# Reading a minibinder interface on an NYN domain

The target is an NYN domain-containing protein, and the sequence used here may be just one domain of it. Its binding site is mostly helical, with nonpolar side chains such as V101, L104, V108 and W134 lying among charged ones such as D102, E105, D123 and K126.

Target sequence: MERVCIFVDGSNLYHGAKALLPDGRIDIQKLITWLCGERQLLRAYYYNVPMPPTPDPTASKAQQRFFDALAHIDYLEVRLGRLEPRGETLVEKGVDVQIAVDMLEMAVRNVYDTAILVSSDGDFAKAIEAVKGWGKHVEVAHFERAYRVKQAADKTIELNEETLKPLLR

Starting binder: SAAARRLSLEGIAFMRRLMEDVAADPGTKPYSKRERRKFKKRAKKLGRPAEQVIDVFLDGIDKL

Predicted complex (target, then binder):
């Protein structure tokens, strides 16, 4: 049976869904089930960065409750990065690197047959090509303007208003 | 090949160690010029699958 790992770029998914739907809160379990289909899900990985409690402690607590709820989803692992100062702002650091390293390590170790990446970020194109170079099938679930990842992947899955509506919380 | 797999896993371990070092001390220099050249040289001998993995790691170092 085809063994599948799913890698979810949580920030990219959040912003993409919010741009398309006013209440773009995606049910991660429904997303994983839909992407995997009848194949064997080995594990899904959800990557994000914790929101600092300042200046919005209510939003930070809501996000933390969301992350805690994800821990109850079978075969899902949450992996969090960090925010770092850049001048007067905070920027996420290391999350995209963590995703790429995880995808590549598991490919080299022959953990999965198919990787499904949920992200539109073109910076993943090289990682996708490297995973394919190790004999893996790579699918990408993406929003609009994802030319580089679409060109790299073996199969693409469009995330749009129609496909997302059944996946809302 | 076995040699390409071993080099790729070595690069992965190096990258994970560097990520841990930077997390513990954000002022940590993210790469060694000698180690970068060493990985590139070894990967070139082993072919494209190893080169692609090492290229992803070296690009990732610049983002740390």
């Amino acid at each position: 049976m085809e063994r599948v790992c799913i890698f979810v770029d949580g920030s990219n998914l959040y912003h993409g869904a919010k741009a398309l739907l006013p209440d773009g809160r995606i049910d991660i379990q429904k997303l994983i089930t839909w992407l995997c289909g009848e194949r064997q899900l080995l594990r899904a990985y959800y990557y994000n960065v914790p929101m600092p409690p300042t200046p919005d402690p209510t939003a930070s607590k809501a996000q933390q409750r969301f992350f805690d709820a994800l821990a109850h989803i079978d075969y899902l692992e949450v992996r969090l990065g960090r925010l770092e100062p850049r001048g007067e702002t905070l920027v996420e650091k290391g999350v995209d690197v963590q995703i790429a390293v995880d995808m590549l390590e598991m490919a080299v170790r022959n953990v999965y047959d198919t990787a499904i990446l949920v992200s539109s970020d073109g910076d993943f194109a090289k990682a996708i090509e490297a995973v394919k170079g190790w004999g893996k099938h790579v699918e990408v679930a993406h929003f609009e303007r994802a030319y580089r990842v679409k060109q790299a992947a073996d199969k693409t899955i469009e995330l749009n208003e129609e496909t997302l509506k059944p996946l809302l919380r | 090949s076995a040699a390409a797999r071993r080099l790729s896993l070595e690069g992965i371990a190096f990258m994970r160690r560097l990520m841990e070092d930077v997390a513990a001390d954000p002022g940590t220099k993210p790469y060694s010029k000698r180690e970068r050249r060493k990985f590139k040289k070894r990967a070139k001998k082993l072919g494209r699958p190893a080169e692609q993995v090492i290229d992803v790691f070296l690009d990732g170092i610049d983002k740390l």

The 64-residue minibinder meets this site with its first and third helices. Below, residues numbered up to 64 belong to the binder, and those from 82 upward to the target. All structures and outcomes here come from computation, and none has been measured. Each variant is built on the running best and compared with it.

## 1. Position 63

Binder K63 forms salt bridges with target D96 and D123, rests against V97 and makes a backbone hydrogen bond to K93. What follows from K to P at position 63?

Prediction: The effect is strongly negative, and no reliable bound arrangement emerges. Proline cannot pair with aspartates and also disrupts helices, so either property could be responsible.

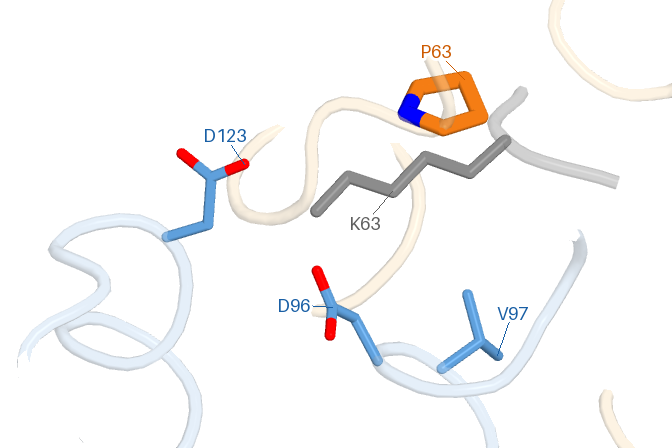
K to P at position 63 near D96, V97 and D123, with the old side chain gray, the new one orange and target residues blue, as in all the close-ups. Each close-up shows one of several predicted models, with close polar atoms joined by dashes; only those that persist from model to model count as bonds in the text.

## 2. Position 9

L9, in the first helix, lies against target V108 and R109. How does L to A at position 9 fare?

Prediction: A large negative effect, with the binder's placement left uncertain. Alanine is probably too short to cover the valine and the hydrocarbon stem of the arginine.

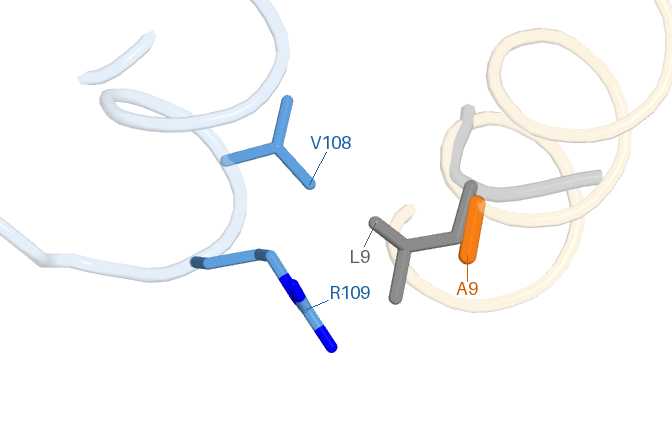
L to A at position 9, beside target V108 and R109.

## 3. Position 16

R16 lies across target V101 and forms salt bridges with D102 and E105. What does R to I at position 16 do?

Prediction: The result is sharply negative, and the model finds no convincing complex. Isoleucine offers a nonpolar surface but nothing for the two carboxylates, which suggests that the charge matters.

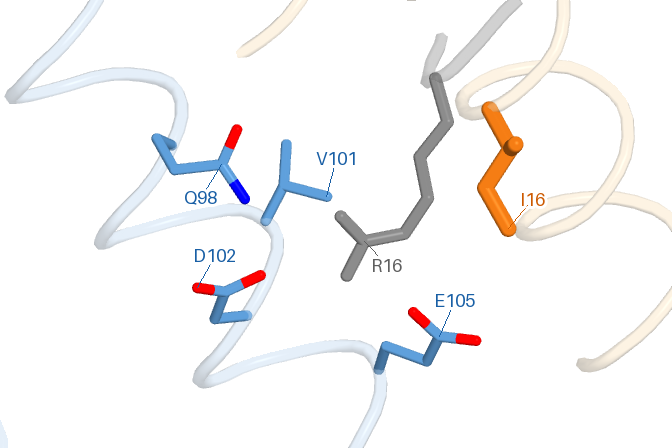
R to I at position 16, overlaid on the earlier pose, with target V101, D102 and E105.

## 4. Positions 5, 16 and 19

R5 touches target W134, hydrogen-bonds to the V108 backbone and sits near the like-charged R109. R16 has its salt bridges, and M19 contacts Q98. What comes of R to Y at position 5, R to L at position 16 and M to P at position 19?

Prediction: Together they are strongly negative, yielding no dependable pose. Lost salt bridges and a proline within a helix are both plausible causes, but this variant cannot separate them.

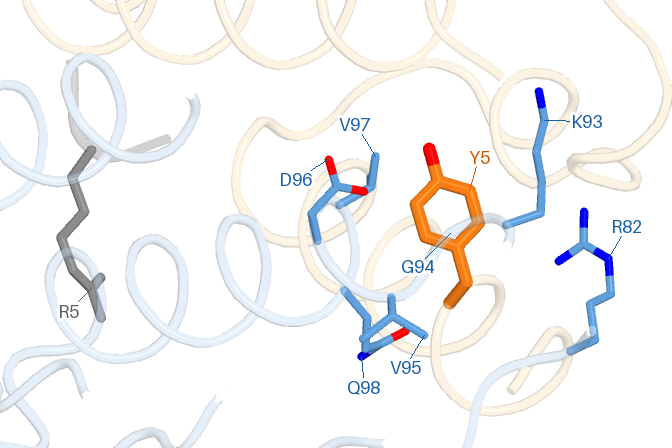
R to Y at position 5, overlaid on the earlier pose, with target R82 and K93 through Q98.

## 5. Position 16

What about R to L at position 16 alone, replacing the arginine that contacts target V101, D102 and E105?

Prediction: The effect is again heavily negative, with no settled binding mode. Leucine suits helices better than isoleucine, so the missing charge is the likelier common explanation.

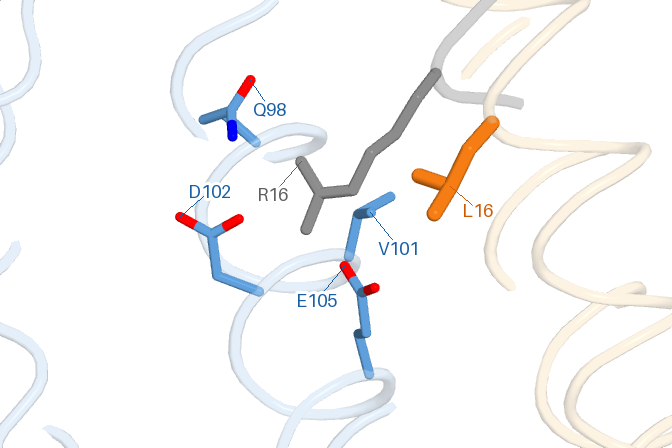
R to L at position 16, overlaid on the earlier pose, near target V101, D102 and E105.

## 6. Positions 4, 16 and 64

A4 grazes target W134, R16 pairs with D102 and E105, and the terminal L64 brushes K93 and V97. How do A to V at position 4, R to L at position 16 and L to K at position 64 combine?

Prediction: They have a large negative effect, and the complex is uncertain. Leucine at 16 does this unaided, so we learn little about the other two substitutions.

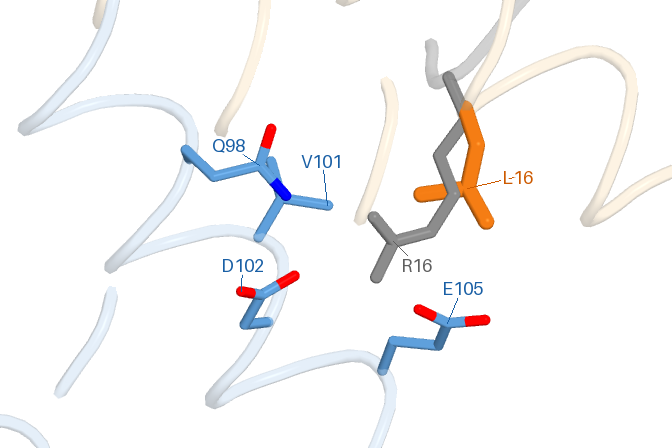
R to L at position 16, with target Q98, V101, D102 and E105.

## 7. Position 64

L64, just beyond the third helix, makes only glancing contact with target K93 and V97. What happens with L to E at position 64?

Prediction: The outcome is strongly negative, without a trustworthy pose. The leucine's light contacts hardly explain so large a change, though a charged group may sit poorly beside V97.

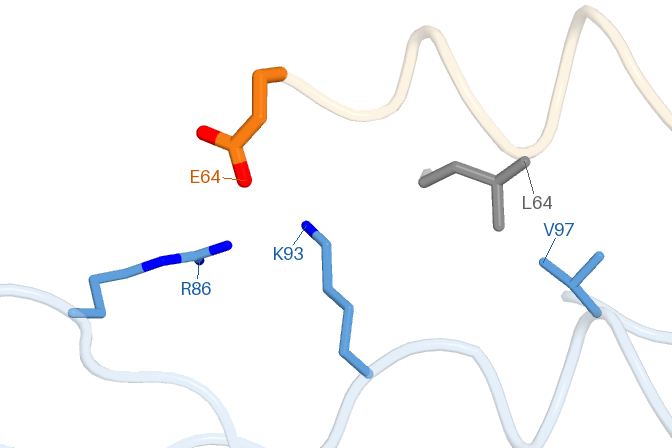
L to E at position 64, overlaid on the earlier pose, near target R86, K93 and V97.

## 8. Positions 12, 16 and 56

I12 contacts target E105, R16 bridges D102 and E105, and V56 nestles against L104, K126 and A127. What is the effect of I to F at position 12, R to M at position 16 and V to A at position 56?

Prediction: Steeply negative, with no clear placement on the target. Another uncharged residue at 16 fits the earlier pattern, although crowding at 12 or a gap at 56 could contribute.

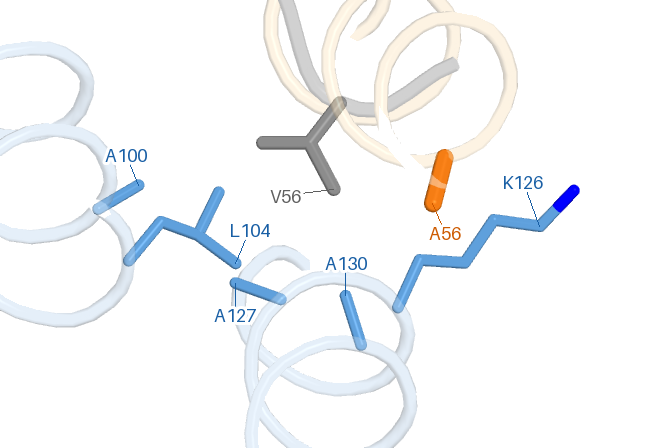
V to A at position 56, among target L104, K126, A127 and A130.

## 9. Position 52

Q52, in the third helix, rests on target A130. What does Q to M at position 52 bring?

Prediction: The effect is positive, and this variant becomes the running best. M52 contacts both E129 and A130. Elsewhere, R5 packs against V108 and loses its close approach to R109, while M19 gains V97. A flexible nonpolar side chain probably covers this stretch of target helix better than an amide does.

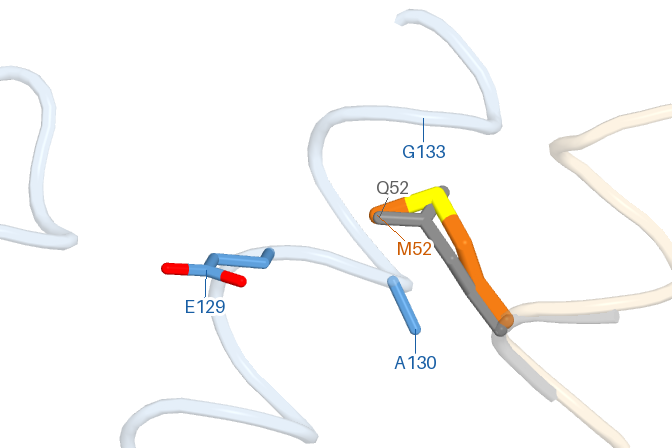
Q to M at position 52, beside target E129, A130 and G133.

## 10. Position 32

S32 sits in the second helix and has no lasting contact with the target. How does S to Y at position 32 turn out?

Prediction: It has a positive effect and is carried forward. Y32 makes no stable target contact either. M19 and F57 gain packing on V101, while R5 gives up its V108 packing and returns toward R109. Any benefit is presumably indirect, perhaps through the binder's own fold.

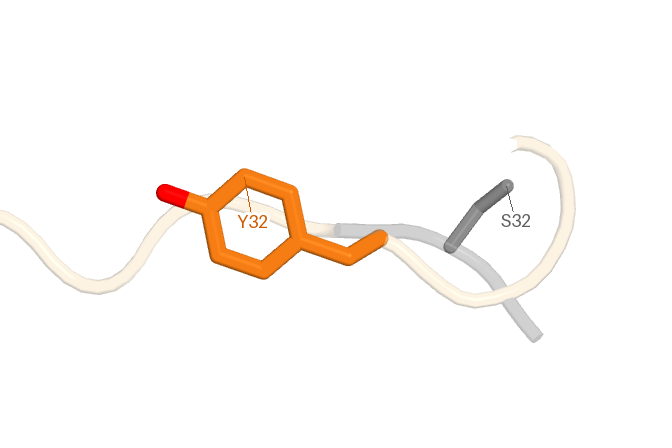
S to Y at position 32, with no target residue near enough to draw.

## 11. Position 64

In the running best, L64 packs against target V97. What follows from L to Q at position 64?

Prediction: A strongly negative effect. Q64 only skims K93, G94 and V97, and M19 loses V101. Since neutral glutamine fares badly just as glutamate does, the loss of nonpolar packing is a better explanation than charge.

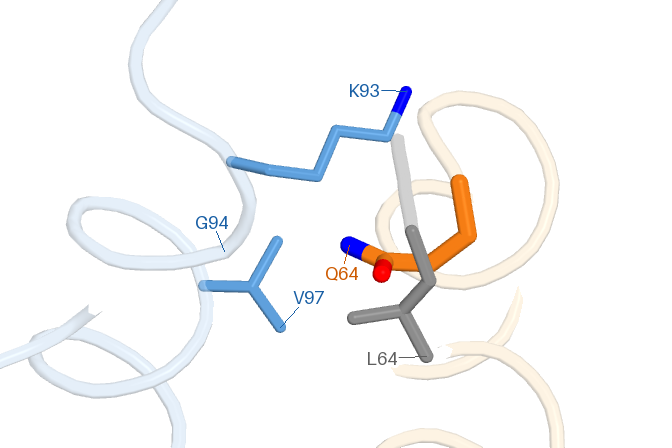
L to Q at position 64, near target K93, G94 and V97.

## 12. Positions 9, 19 and 49

L9 contacts target V108 and R109, M19 covers V97 and V101, and P49 rests on W134 with a backbone hydrogen bond to it. What comes of L to K at position 9, M to F at position 19 and P to D at position 49?

Prediction: The combination is severely negative and gives no credible pose. Lysine would put a like charge near R109 and remove a leucine that already seems important, but the blame cannot be assigned to one substitution.

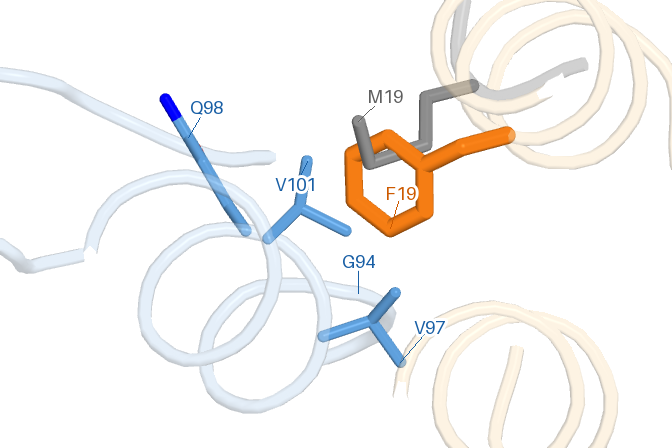
M to F at position 19, overlaid on the earlier pose, with target V97, Q98 and V101.

## 13. Position 57

F57 presses against target V101 and L104. What does F to L at position 57 do?

Prediction: The effect is positive, making this the running best. L57 has only faint contact with those two residues, and M19 loses V101, but V53 now reaches L104 and R5 regains V108. The smaller side chain may let its neighbors settle against the target.

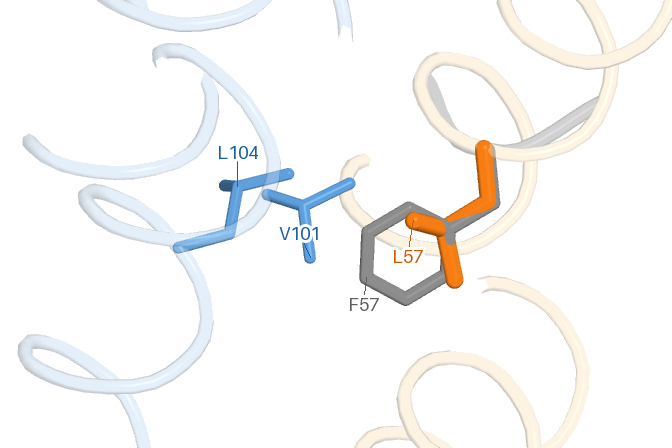
F to L at position 57, facing target V101 and L104.

## 14. Positions 3, 36 and 42

A3, R36 and R42 all lack persistent target contacts. How do A to E at position 3, R to M at position 36 and R to K at position 42 fare?

Prediction: Their joint effect is positive, and all three are kept. None of the new residues holds a contact with the target. Elsewhere, I12 gains packing on L104, D59 on K126 and K63 on D123. A4 loses W134, M52 loses a contact with G133, and R5 moves away from R109. The cause is probably indirect, and no single substitution can be credited.

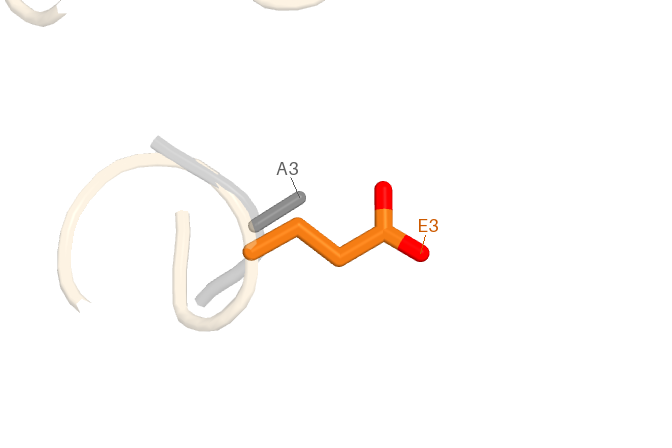
A to E at position 3, with no target residue within drawing range.

## 15. Positions 5, 42 and 52

R5 lies against target V108 and W134, K42 has no steady partner on the target, and M52 covers E129 and A130. What happens with R to Q at position 5, K to R at position 42 and M to L at position 52?

Prediction: The effect is roughly neutral, so the running best stands. Q5 keeps both contacts and hydrogen-bonds to the V108 backbone, L52 retains only A130, and A4 regains W134. R42 stays out of the interface. Small gains and losses may cancel.

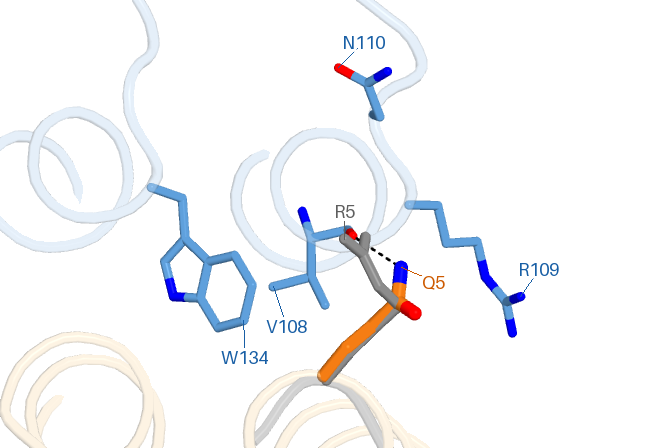
R to Q at position 5, near target V108, R109 and W134.

## 16. Position 49

P49 packs against target W134 and makes a backbone hydrogen bond to it. What is the effect of P to F at position 49?

Prediction: Little changes, and the substitution is not kept. F49 preserves both interactions and adds G133. The backbone bond may matter more here than side-chain size.

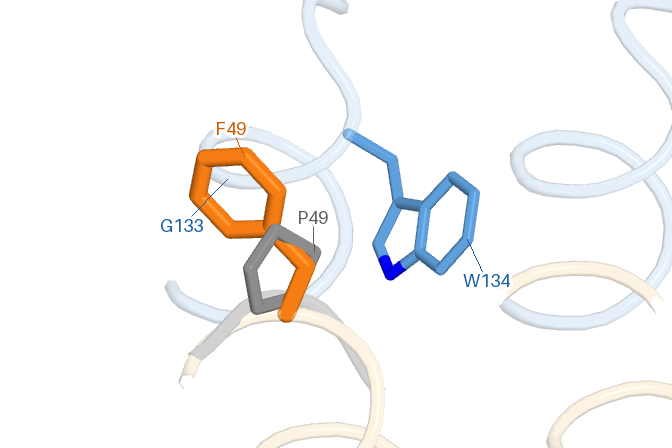
P to F at position 49, beside target G133 and W134.

## 17. Position 4

A4 only just reaches target W134. How does A to M at position 4 turn out?

Prediction: It is about neutral, and alanine stays. M4 does pack on W134, but R5, P49 and V53 already contact that ring, so further coverage may add little.

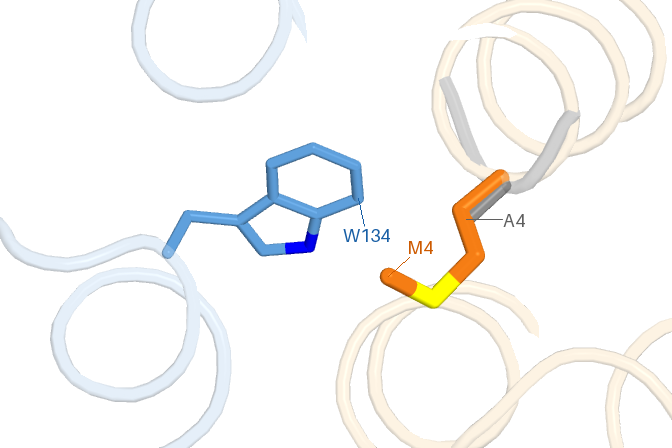
A to M at position 4, next to target W134.

## 18. Position 23

A23 lightly brushes target R82 and E84. What follows from A to R at position 23?

Prediction: There is no clear effect, and the running best is unchanged. R23 packs against both residues but brings its positive charge near R82, which may offset the added contact.

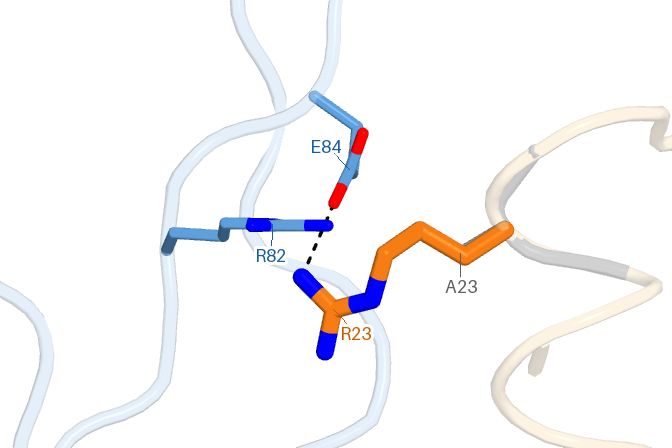
A to R at position 23, with target R82 and E84.

## 19. Positions 5, 53 and 64

R5 contacts target V108 and W134, V53 contacts L104 and W134, and L64 rests on V97 with a backbone hydrogen bond to K93. What comes of R to I at position 5, V to F at position 53 and L to E at position 64?

Prediction: The effect is strongly negative. I5 keeps the same partners, F53 trades W134 for V108, and E64 forms a salt bridge with R82 while still touching V97. The K93 bond passes to K63, I12 shifts from L104 to V101, P49 gains G133, and D59 loses its packing on K126. Glutamate at 64 is suspect given its earlier result, though the bulky F53 may also disturb the fit.

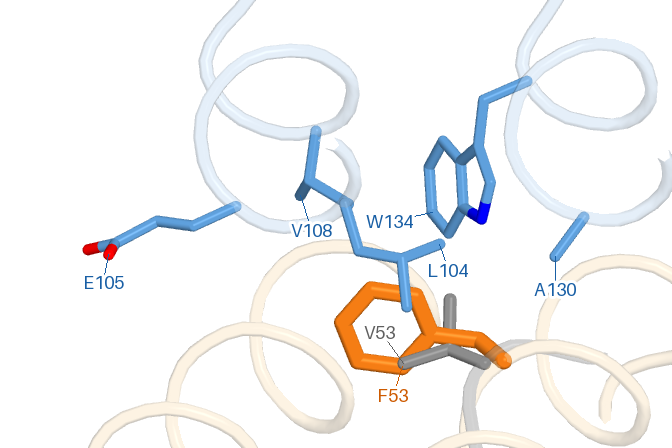
V to F at position 53, among target L104, V108 and W134.

## What this target wants

The best design overall is variant 14, which has a confidently modelled interface and is predicted to be far better than the start. It carries Q to M at position 52, S to Y at 32, F to L at 57, A to E at 3, R to M at 36 and R to K at 42.

Final binder: SAEARRLSLEGIAFMRRLMEDVAADPGTKPYYKREMRKFKKKAKKLGRPAEMVIDVLLDGIDKL

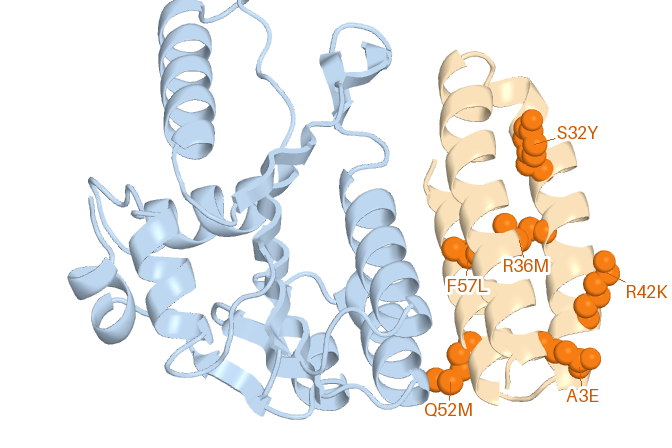
The final complex, with the target pale blue, the binder pale orange and the side chains that differ from the start shown as orange spheres.

The predictions favor nonpolar packing held in place by positive charges. On the binder, they favor arginine at 16 for target D102 and E105, and lysine at 63 near D123, although only proline was tried there. Leucine is preferred at 9 for V108 and R109, and at 64 for V97. Methionine suits position 52, over E129 and A130, and leucine does better than phenylalanine at 57.

Binder I12, V53 and V56 surround target L104, M19 covers V97 and Q98, S8 touches V108, and D59 pairs with K126. These contacts appear in the model but are never tested singly. Positions 4, 23 and 49 accept the larger side chains tried without predicted gain, while changes away from the interface can help.

The predictions argue against an uncharged residue at 16, proline at 63, alanine at 9, and polar or charged side chains at 64.